The target is a putative pterin-4-alpha-carbinolamine dehydratase from Pseudomonadota.

Target sequence: MDDTRLKPEELNDALTAREGWALAEDETAITRDFKFADFREAFAFMSECALAAERLDHHPSWNNVYNRVGVSLTTHSSGGVSARDIEMSKIMDAAARRYGI

Starting nanobody, numbered sequentially along the chain: QVQLQESGGGVVGPGGSLRLACAFSGRTNSLYNIAWFRQTPGEERDFVAAINLRYDITSYGDFVEGRFTITRDNAKNTVNLQMNFLKPEDTADYYCAAQLYSTGSTGGRYWGQGTQVTVSS

Predicted structure:
């Protein structure tokens, strides 16, 4: 389990590969907003991601309004973005692809 | 609101070189990364190279190793991709993309229109 804050090079590589994710201005978190067709899809997405977050023992800070899910990932113990955040982002992207996102 | 314009594409023989440029303008104060991607018809975009504008950190896709160099020209607000030892496999549409820091509901990636590179015998 790697909670170490990514070095700038590692973070840049990871974010270049993760279209849709943006770096916060203070560089401590990555964020993405997902927009689904309706609440059913948004809730299904969140439910799948919640199970994955439990398996990783790494949980997003997120919100949901109807068909939108806003996500922020950070590793508090590292003070920034770690490999665990990148892994969670990959899982969330994969889950969203089921809905054409 | 970031605008990107690629240039420098063209036709070249195997082993040849091309220099692509990505000119960026607009609201660039949150811009932290410029990347090059390439795409052939029917395939997903492949990562080519990136430069972080805050730290000048560069990275390259696995297939590039040693052949391409990404550099920044601050005077012209451009990022350049020097492509050497070109192979037919490098034939693709090349796109530059800008990444901006998230500021609440703003941020994300902006794409240019692309420039064609053709490597033919």
């Amino acid at each position: 389990m790697d909670d170490t804050r990514l070095k700038p090079e590692e973070l840049n590589d990871a974010l270049t590969a993760r279209e849709g994710w943006a770096l916060a201005e203070d560089e401590t978190a990555i964020t993405r907003d997902f927009k689904f067709a309706d609440f059913r899809e948004a809730f299904a997405f969140m439910s799948e991601c919640a199970l994955a977050a439990e398996r990783l023992d790494h949980h997003p800070s997120w919100n949901n309004v109807y068909n939108r899910v806003g996500v922020s990932l950070t590793t508090h113990s590292s003070g920034g973005v770690s490999a665990r955040d990148i892994e969670m982002s990959k899982i969330m992207d994969a889950a969203a692809r089921r809905y054409g996102i | 609101q970031v605008q990107l314009q690629e240039s420098g594409g063209g036709v070249v023989g195997p082993g040849g070189s091309l220099r692509l440029a990505c000119a960026f303008s607009g609201r660039t104060n949150s811009l932290y990364n410029i990347a090059w991607f390439r795409q052939t018809p029917g395939e997903e975009r492949d990562f080519v190279a990136a430069i972080n504008l805050r730290y000048d950190i560069t990275s390259y896709g696995d297939f590039v190793e040693g052949r391409f160099t990404i550099t920044r020209d601050n005077a012209k607000n451009t990022v350049n991709l020097q492509m050497n030892f070109l192979k037919p496999e490098d034939t693709a549409d090349y796109y530059c993309a800008a990444q901006l820091y998230s500021t609440g509901s703003t941020g994300g990636r902006y794409w240019g229109q692309g420039t064609q590179v053709t490597v033919s015998s």

All structures and binding effects here are computed, not measured.

Introducing Y32K/S102K/R109H into the starting nanobody, our first reference, is predicted to lower binding sharply. In the reference, binder Y32 rests against target L23, binder S102 hydrogen bonds to target T31 and the L23 backbone, and binder R109 bonds to the target backbone at L15 and T16. The mutant has no reliable bound model, so the loss can't be traced to a particular contact, and the reference stays.

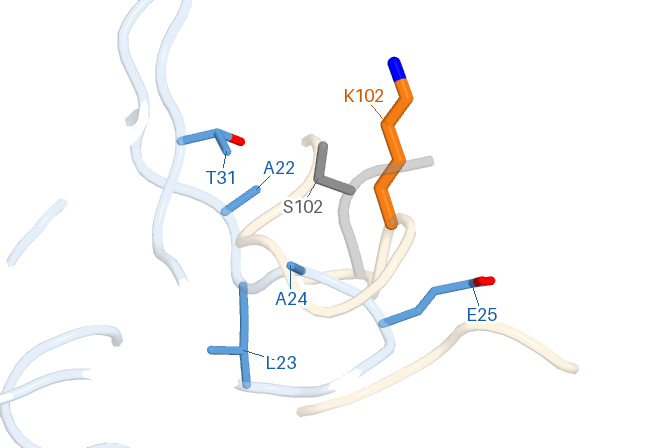
S102K overlaid on the reference pose near target L23 and T31, with the old side chain gray, the new one orange and target residues blue. Dashes in these pictures mark polar contacts in a single prediction; the text goes by what most predictions agree on, which may be fewer bonds.

The N33E/R54S/Y101N/T103Y mutant is expected to bind far less avidly than the reference. It can't be placed with confidence, but it removes the side chains through which binder R54 forms a salt bridge, and Y101 a hydrogen bond, with target E27. It also turns binder N33, a partner of target T16, into an acid. Making the binder more negative plausibly suits this acidic site poorly.

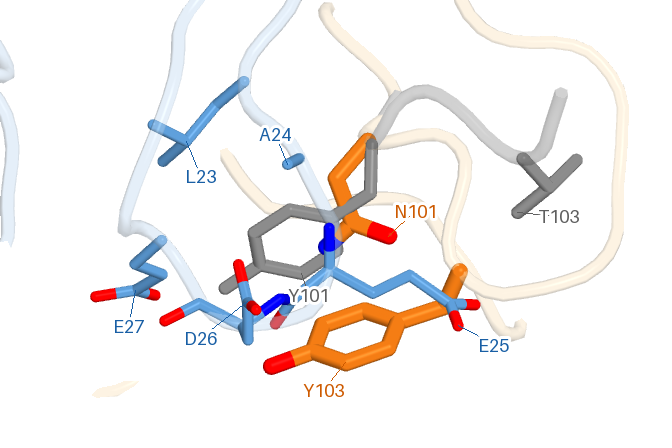
Y101N and T103Y overlaid on the reference pose, beside target L23 through E27.

Predicted binding under N52T is improved. This CDR2 position lies against target N12 with either side chain. Around it, binder N33 gains a hydrogen bond to target N12 and binder S102 settles against target T31, while binder Y55 loses its bond to target E27. The compact, branched threonine may help its neighbours fit the target helix. This mutant becomes the reference.

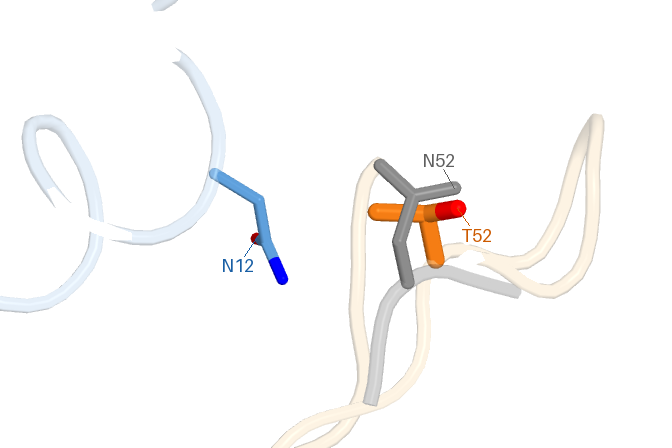
N52T beside target N12.

Probably, I57T/Q99K/L100P/R109Y leaves the nanobody binding more tightly, going by the prediction. Binder T57 keeps the isoleucine's contact with target P8 and E9 and adds a backbone hydrogen bond to target N12. Binder Q99 bonds to the target backbone at L15 and W21, whereas K99 does so at E19 and W21; a lysine's ammonium group is a good partner for exposed loop carbonyls. Binder Y109 stays against target E19 but gives up the arginine's salt bridge to it and bond to the T16 backbone. Binder position 100 only grazes target A22 either way. No single mutation can take the credit, and all four enter the reference.

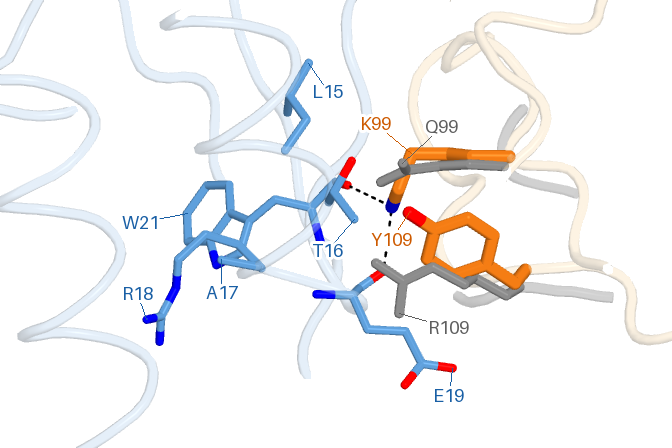
Q99K and R109Y with target L15 through E19 and W21.

Once T106S is made, the modelled interaction is about as strong as in the reference. Threonine and serine both just brush target D33, so the lost methyl group seems to contribute little. The reference keeps T106.

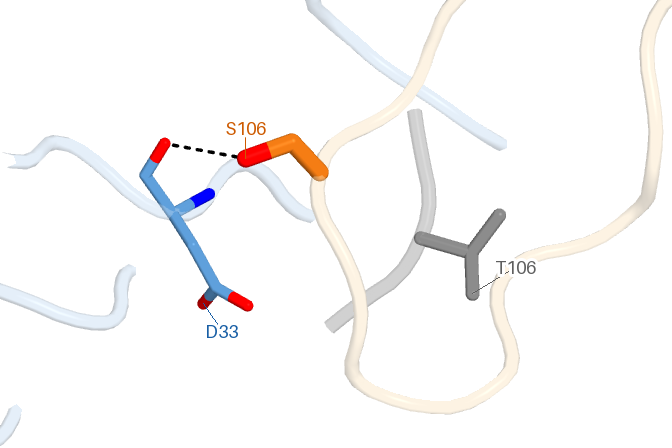
T106S near target D33.

Introducing Y32E/G108V/Y109F is predicted to lower binding greatly. In the reference, binder Y32 lies across target N12, L15 and L23, while the glutamate hardly reaches T16 and L23. A carboxylate is probably a poor substitute for a ring beside leucines. Binder G108's backbone bond to target E19 also goes, as do binder N33's bonds to target N12 and T16. Binder F109 still meets target E19, but neither that nor new framework contact with target A17 saves the mutant.

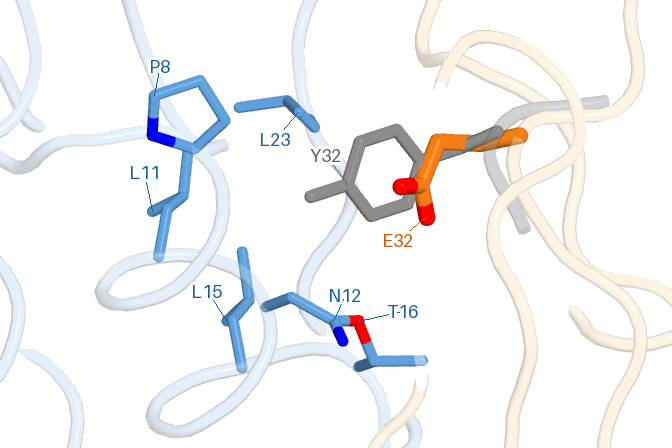
Y32E among target N12, L15, T16 and L23.

The K99L/Y101L/G108L/Y109I mutant should, by prediction, bind far less avidly than the reference. No trustworthy complex emerges. Leucine side chains cannot reproduce the hydrogen bonds from binder K99 to the target backbone or from binder Y101 to target E27, and replacing binder G108 may strain a backbone that bonds to target E19. Any of these could contribute.

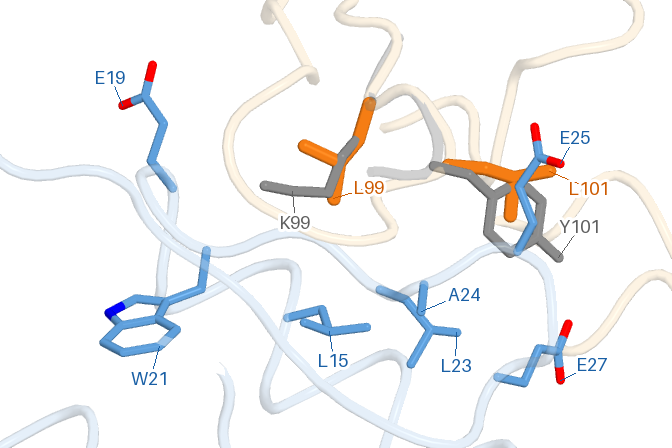
Y101L and K99L overlaid on the reference pose, with target E19, W21, L23 and E27.

Computed binding under N33D/I51S/T57Y/Y101R is severely impaired. With no dependable pose, the old contacts are the only guide. Binder N33 hydrogen bonds to target N12 and T16, and aspartate lacks its side-chain donor. A tyrosine may also crowd the spot where binder T57 meets target P8 and E9, and binder Y101's ring is taken away from target L23.

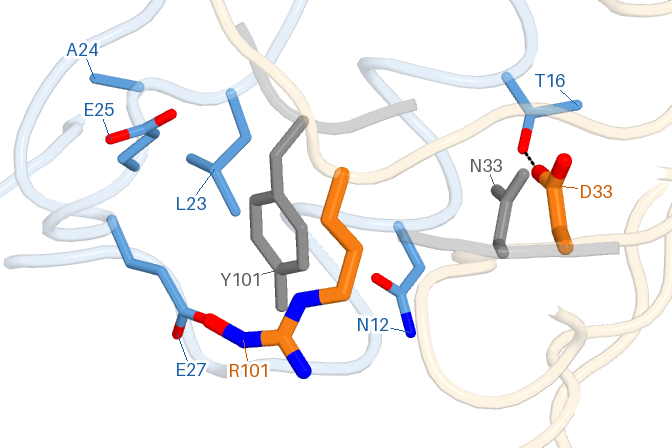
Y101R and N33D with target N12, T16, L23 and E27.

Y101R alone probably leaves the nanobody binding less tightly, according to the model. The tyrosine lies along target L23, E25 and E27 and hydrogen bonds to E27. Arginine makes a salt bridge with E27 but loses L23, and binder R54 loses its bond to the target E25 backbone. Complementary charge apparently doesn't make up for the ring's fit, so Y101 stays.

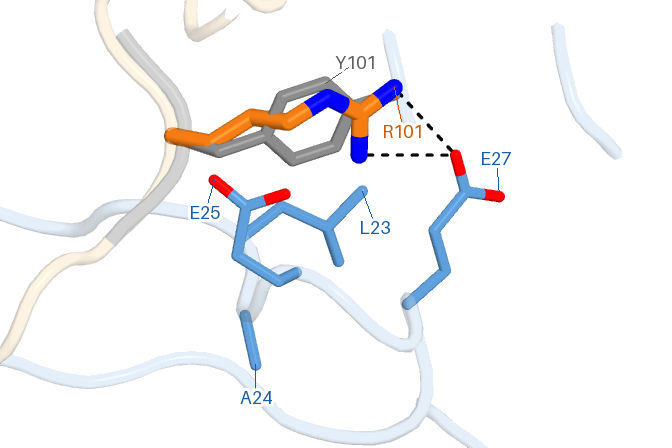
Y101R beside target L23, A24, E25 and E27.

Once T57I/P100L/T103R/S105G is made, the predicted interaction is preserved at about the reference level. Binder R103 gains a salt bridge with target E25, where the threonine has no stable contact, and the backbone of binder G105 bonds to target T31. Against that, binder position 57 loses its backbone bond to target N12, and binder N33 lets go of target T16. The gains and losses may cancel, and the mutations are not kept.

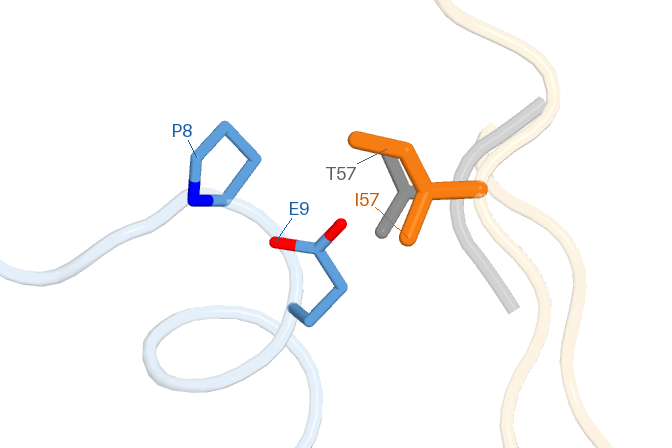
T57I against target P8 and E9.

Introducing L31I/Y55S/S102A/T103S is predicted to raise binding. Binder A102 loses the serine's hydrogen bond to target T31 but still touches target A22 and pairs with the L23 backbone, which suggests the hydroxyl is dispensable. Binder S55 gives up the tyrosine's marginal contact with target E27, and binder positions 31 and 103 have no lasting contact before or after. The contacts don't explain the gain. All four mutations join the reference.

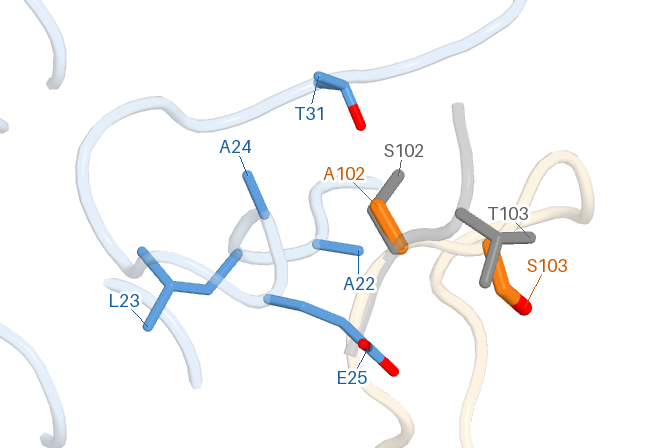
S102A and T103S with target A22 through E25 and T31.

The S105G/T106S/G108K mutant is expected to bind more avidly than the reference. Binder K108 lies against target E19, which the glycine only skims in the current reference, and brings positive charge near that acid. Binder S106 just reaches target G20, while binder G105 stays out of contact. Elsewhere, binder R54 gains a salt bridge with target E25, and binder K99 trades its bond to the target backbone at E19 for bonds at L15 and R18. The benefit may come partly from CDR3 settling differently as a whole. This mutant is the new reference.

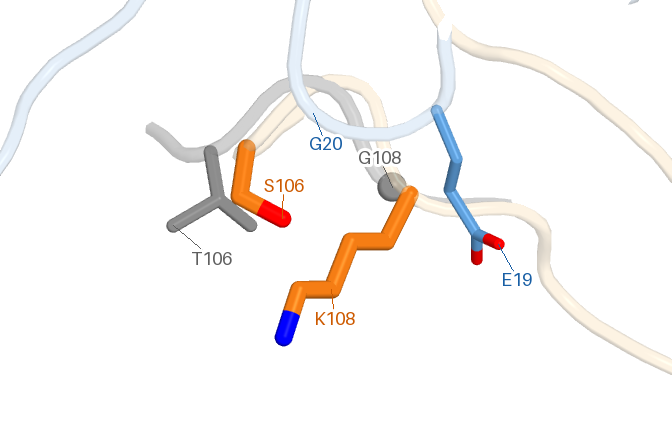
G108K and T106S beside target E19 and G20.

Modelled binding under Y32V/S103N/G107H is heavily impaired. Binder V32 keeps only target L23 from the tyrosine's N12, L15 and L23 patch, presumably because it is too short to span it. Binder S103, which in this reference hydrogen bonds to target E25, becomes an asparagine that scarcely meets it. Binder H107 touches target A22 but loses the glycine's backbone pairing with target G20. Binder K99 also comes away from target L15.

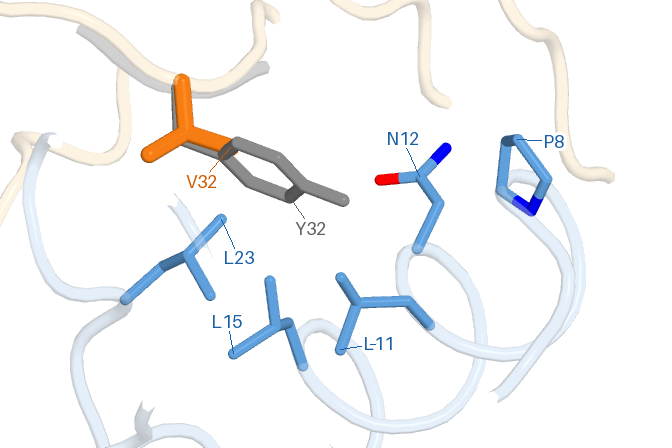
Y32V among target P8, L11, N12, L15 and L23.

The prediction is that N33S/I51P/T57R/Y109H probably leaves the nanobody binding much less tightly. Binder S33 keeps the bond to target N12 but not to T16, and binder R57 abandons target P8 and E9. Binder H109 hydrogen bonds to target E19 but lacks the tyrosine's bond to the T16 backbone. Proline at binder position 51 may distort the strand leading into CDR2, which would fit neighbouring T52 losing contact with target N12.

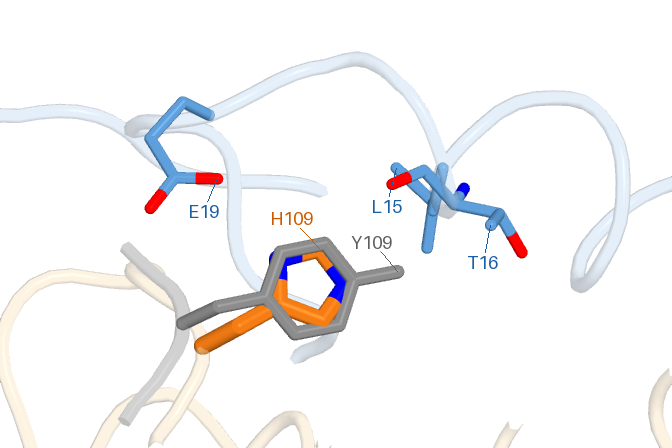
Y109H beside target L15, T16 and E19.

Once R54W/K99W/G107N is made, the computed interaction is badly undermined. There is no credible bound arrangement to inspect. In the reference, binder R54 forms a salt bridge with target E25, and binder K99 bonds to the target backbone at L15, R18 and W21. Bulky, neutral tryptophan is unlikely to do either job, and asparagine may disturb binder G107's backbone pairing with target G20.

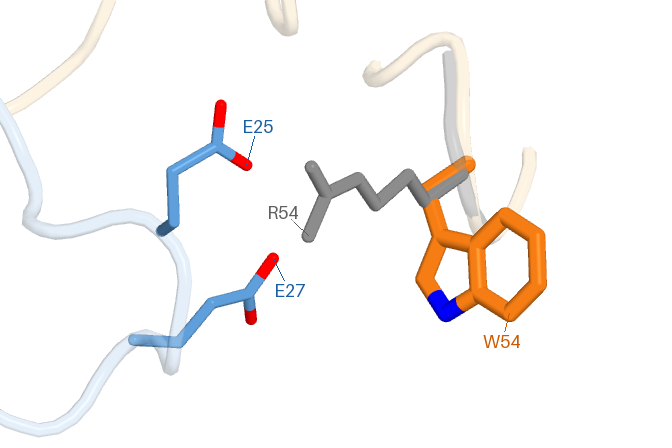
R54W overlaid on the reference pose, near target E25 and E27.

Introducing Y32V/N33T/S106Q is expected to lower binding steeply. The model finds no convincing placement. Binder S106 is peripheral, so the likelier cause is in CDR1, where short branched side chains replace both the ring covering target N12, L15 and L23 and the amide bonding to target N12 and T16. This mutant can't separate those effects.

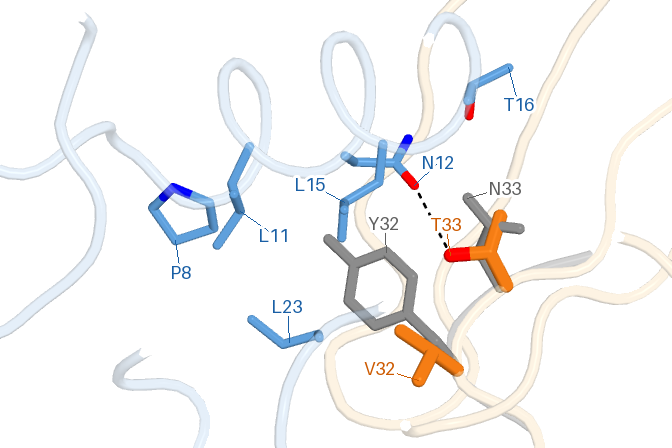
Y32V and N33T with target N12, L15, T16 and L23.

The Y32E/A50T/S106Y/Y109F mutant should bind far less avidly than the reference, as modelled. Its pose is also unresolved. Binder position 32 again swaps a ring for an acid beside the target's leucines, and binder F109 lacks the hydroxyl that presumably bonds to the target T16 backbone. The extra bulk at binder positions 50 and 106 could add to the problem.

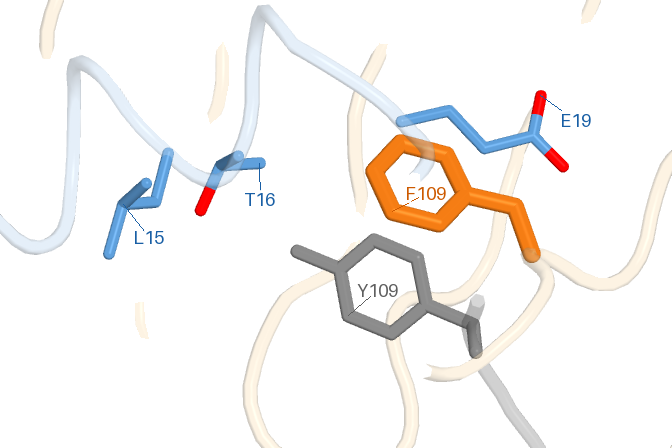
Y109F beside target L15, T16 and E19.

Predicted binding under K108Q is essentially preserved. Glutamine leans on target E19 just as lysine does, which suggests this contact doesn't depend on a positive charge. The reference keeps K108.

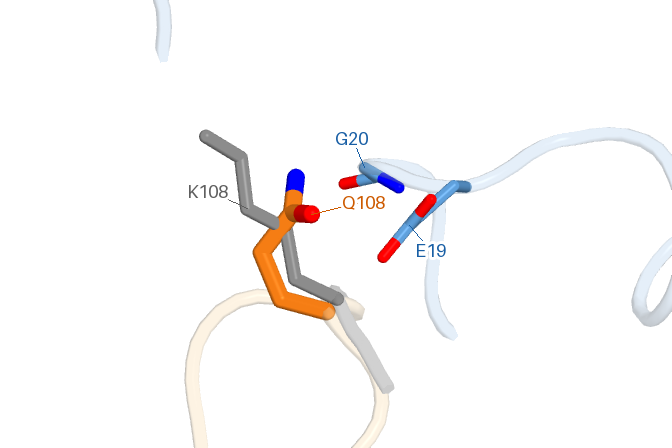
K108Q near target E19 and G20.

Probably, T52S/K99R/Y101R/K108Y leaves the nanobody binding far less tightly, judging by the prediction. No reliable complex is available. Y101R is already unfavourable alone in an earlier reference, and the larger drop here hints that the other mutations add to it. Arginine's broad, flat head may, for example, fit poorly where binder K99 meets the target backbone at L15, R18 and W21.

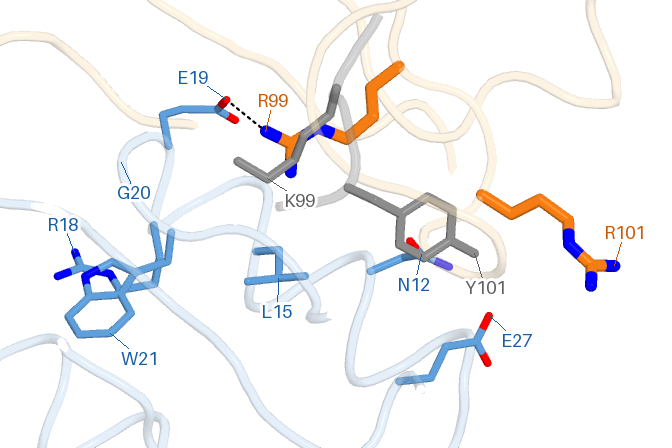
K99R and Y101R with target L15, R18, W21 and E27.

The best design overall is the reference reached with S105G/T106S/G108K. It carries L31I/N52T/Y55S/I57T/Q99K/L100P/S102A/T103S/S105G/T106S/G108K/R109Y, has a confidently modelled interface, and is predicted to bind far better than the starting nanobody.

Final sequence: QVQLQESGGGVVGPGGSLRLACAFSGRTNSIYNIAWFRQTPGEERDFVAAITLRSDTTSYGDFVEGRFTITRDNAKNTVNLQMNFLKPEDTADYYCAAKPYASGGSGKYYWGQGTQVTVSS

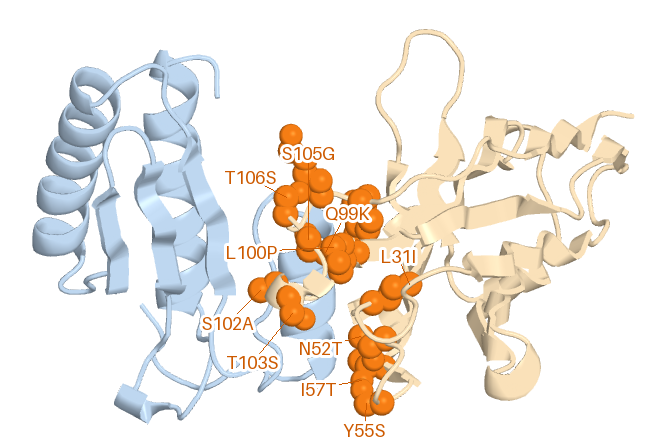
The whole final complex, with the target pale blue, the binder pale orange and side chains that differ from the start as orange spheres.

Against the target helix from P8 to T16, the predictions favor an aromatic ring flanked by small polar side chains. Binder Y32 spans target N12, L15 and nearby L23, while the amide of binder N33 bonds to target N12 and T16. Binder T52, T57 and S59 line the same helix, and framework F47 touches target T16.

Along the target's following loop, they favor backbone hydrogen bonds and more tyrosine rings. Binder K99 bonds to the target backbone at L15, R18 and W21, and the small binder residues A102 and G107 pair their backbones with target L23 and G20. Binder Y109 covers target T16 and E19. Binder Y101 combines contact with target L23 and a hydrogen bond to E27, while binder R54 and S103 engage target E25. There is some freedom at binder position 106, which takes serine or threonine, and 108, which takes lysine or glutamine.

The predictions argue against trading binder Y101 for arginine, even to gain a salt bridge. They also disfavor charged or short residues at binder position 32, replacing N33 or G107, and hydrophobic or bulkier residues in place of K99, though that evidence comes only from mutants with several changes at once.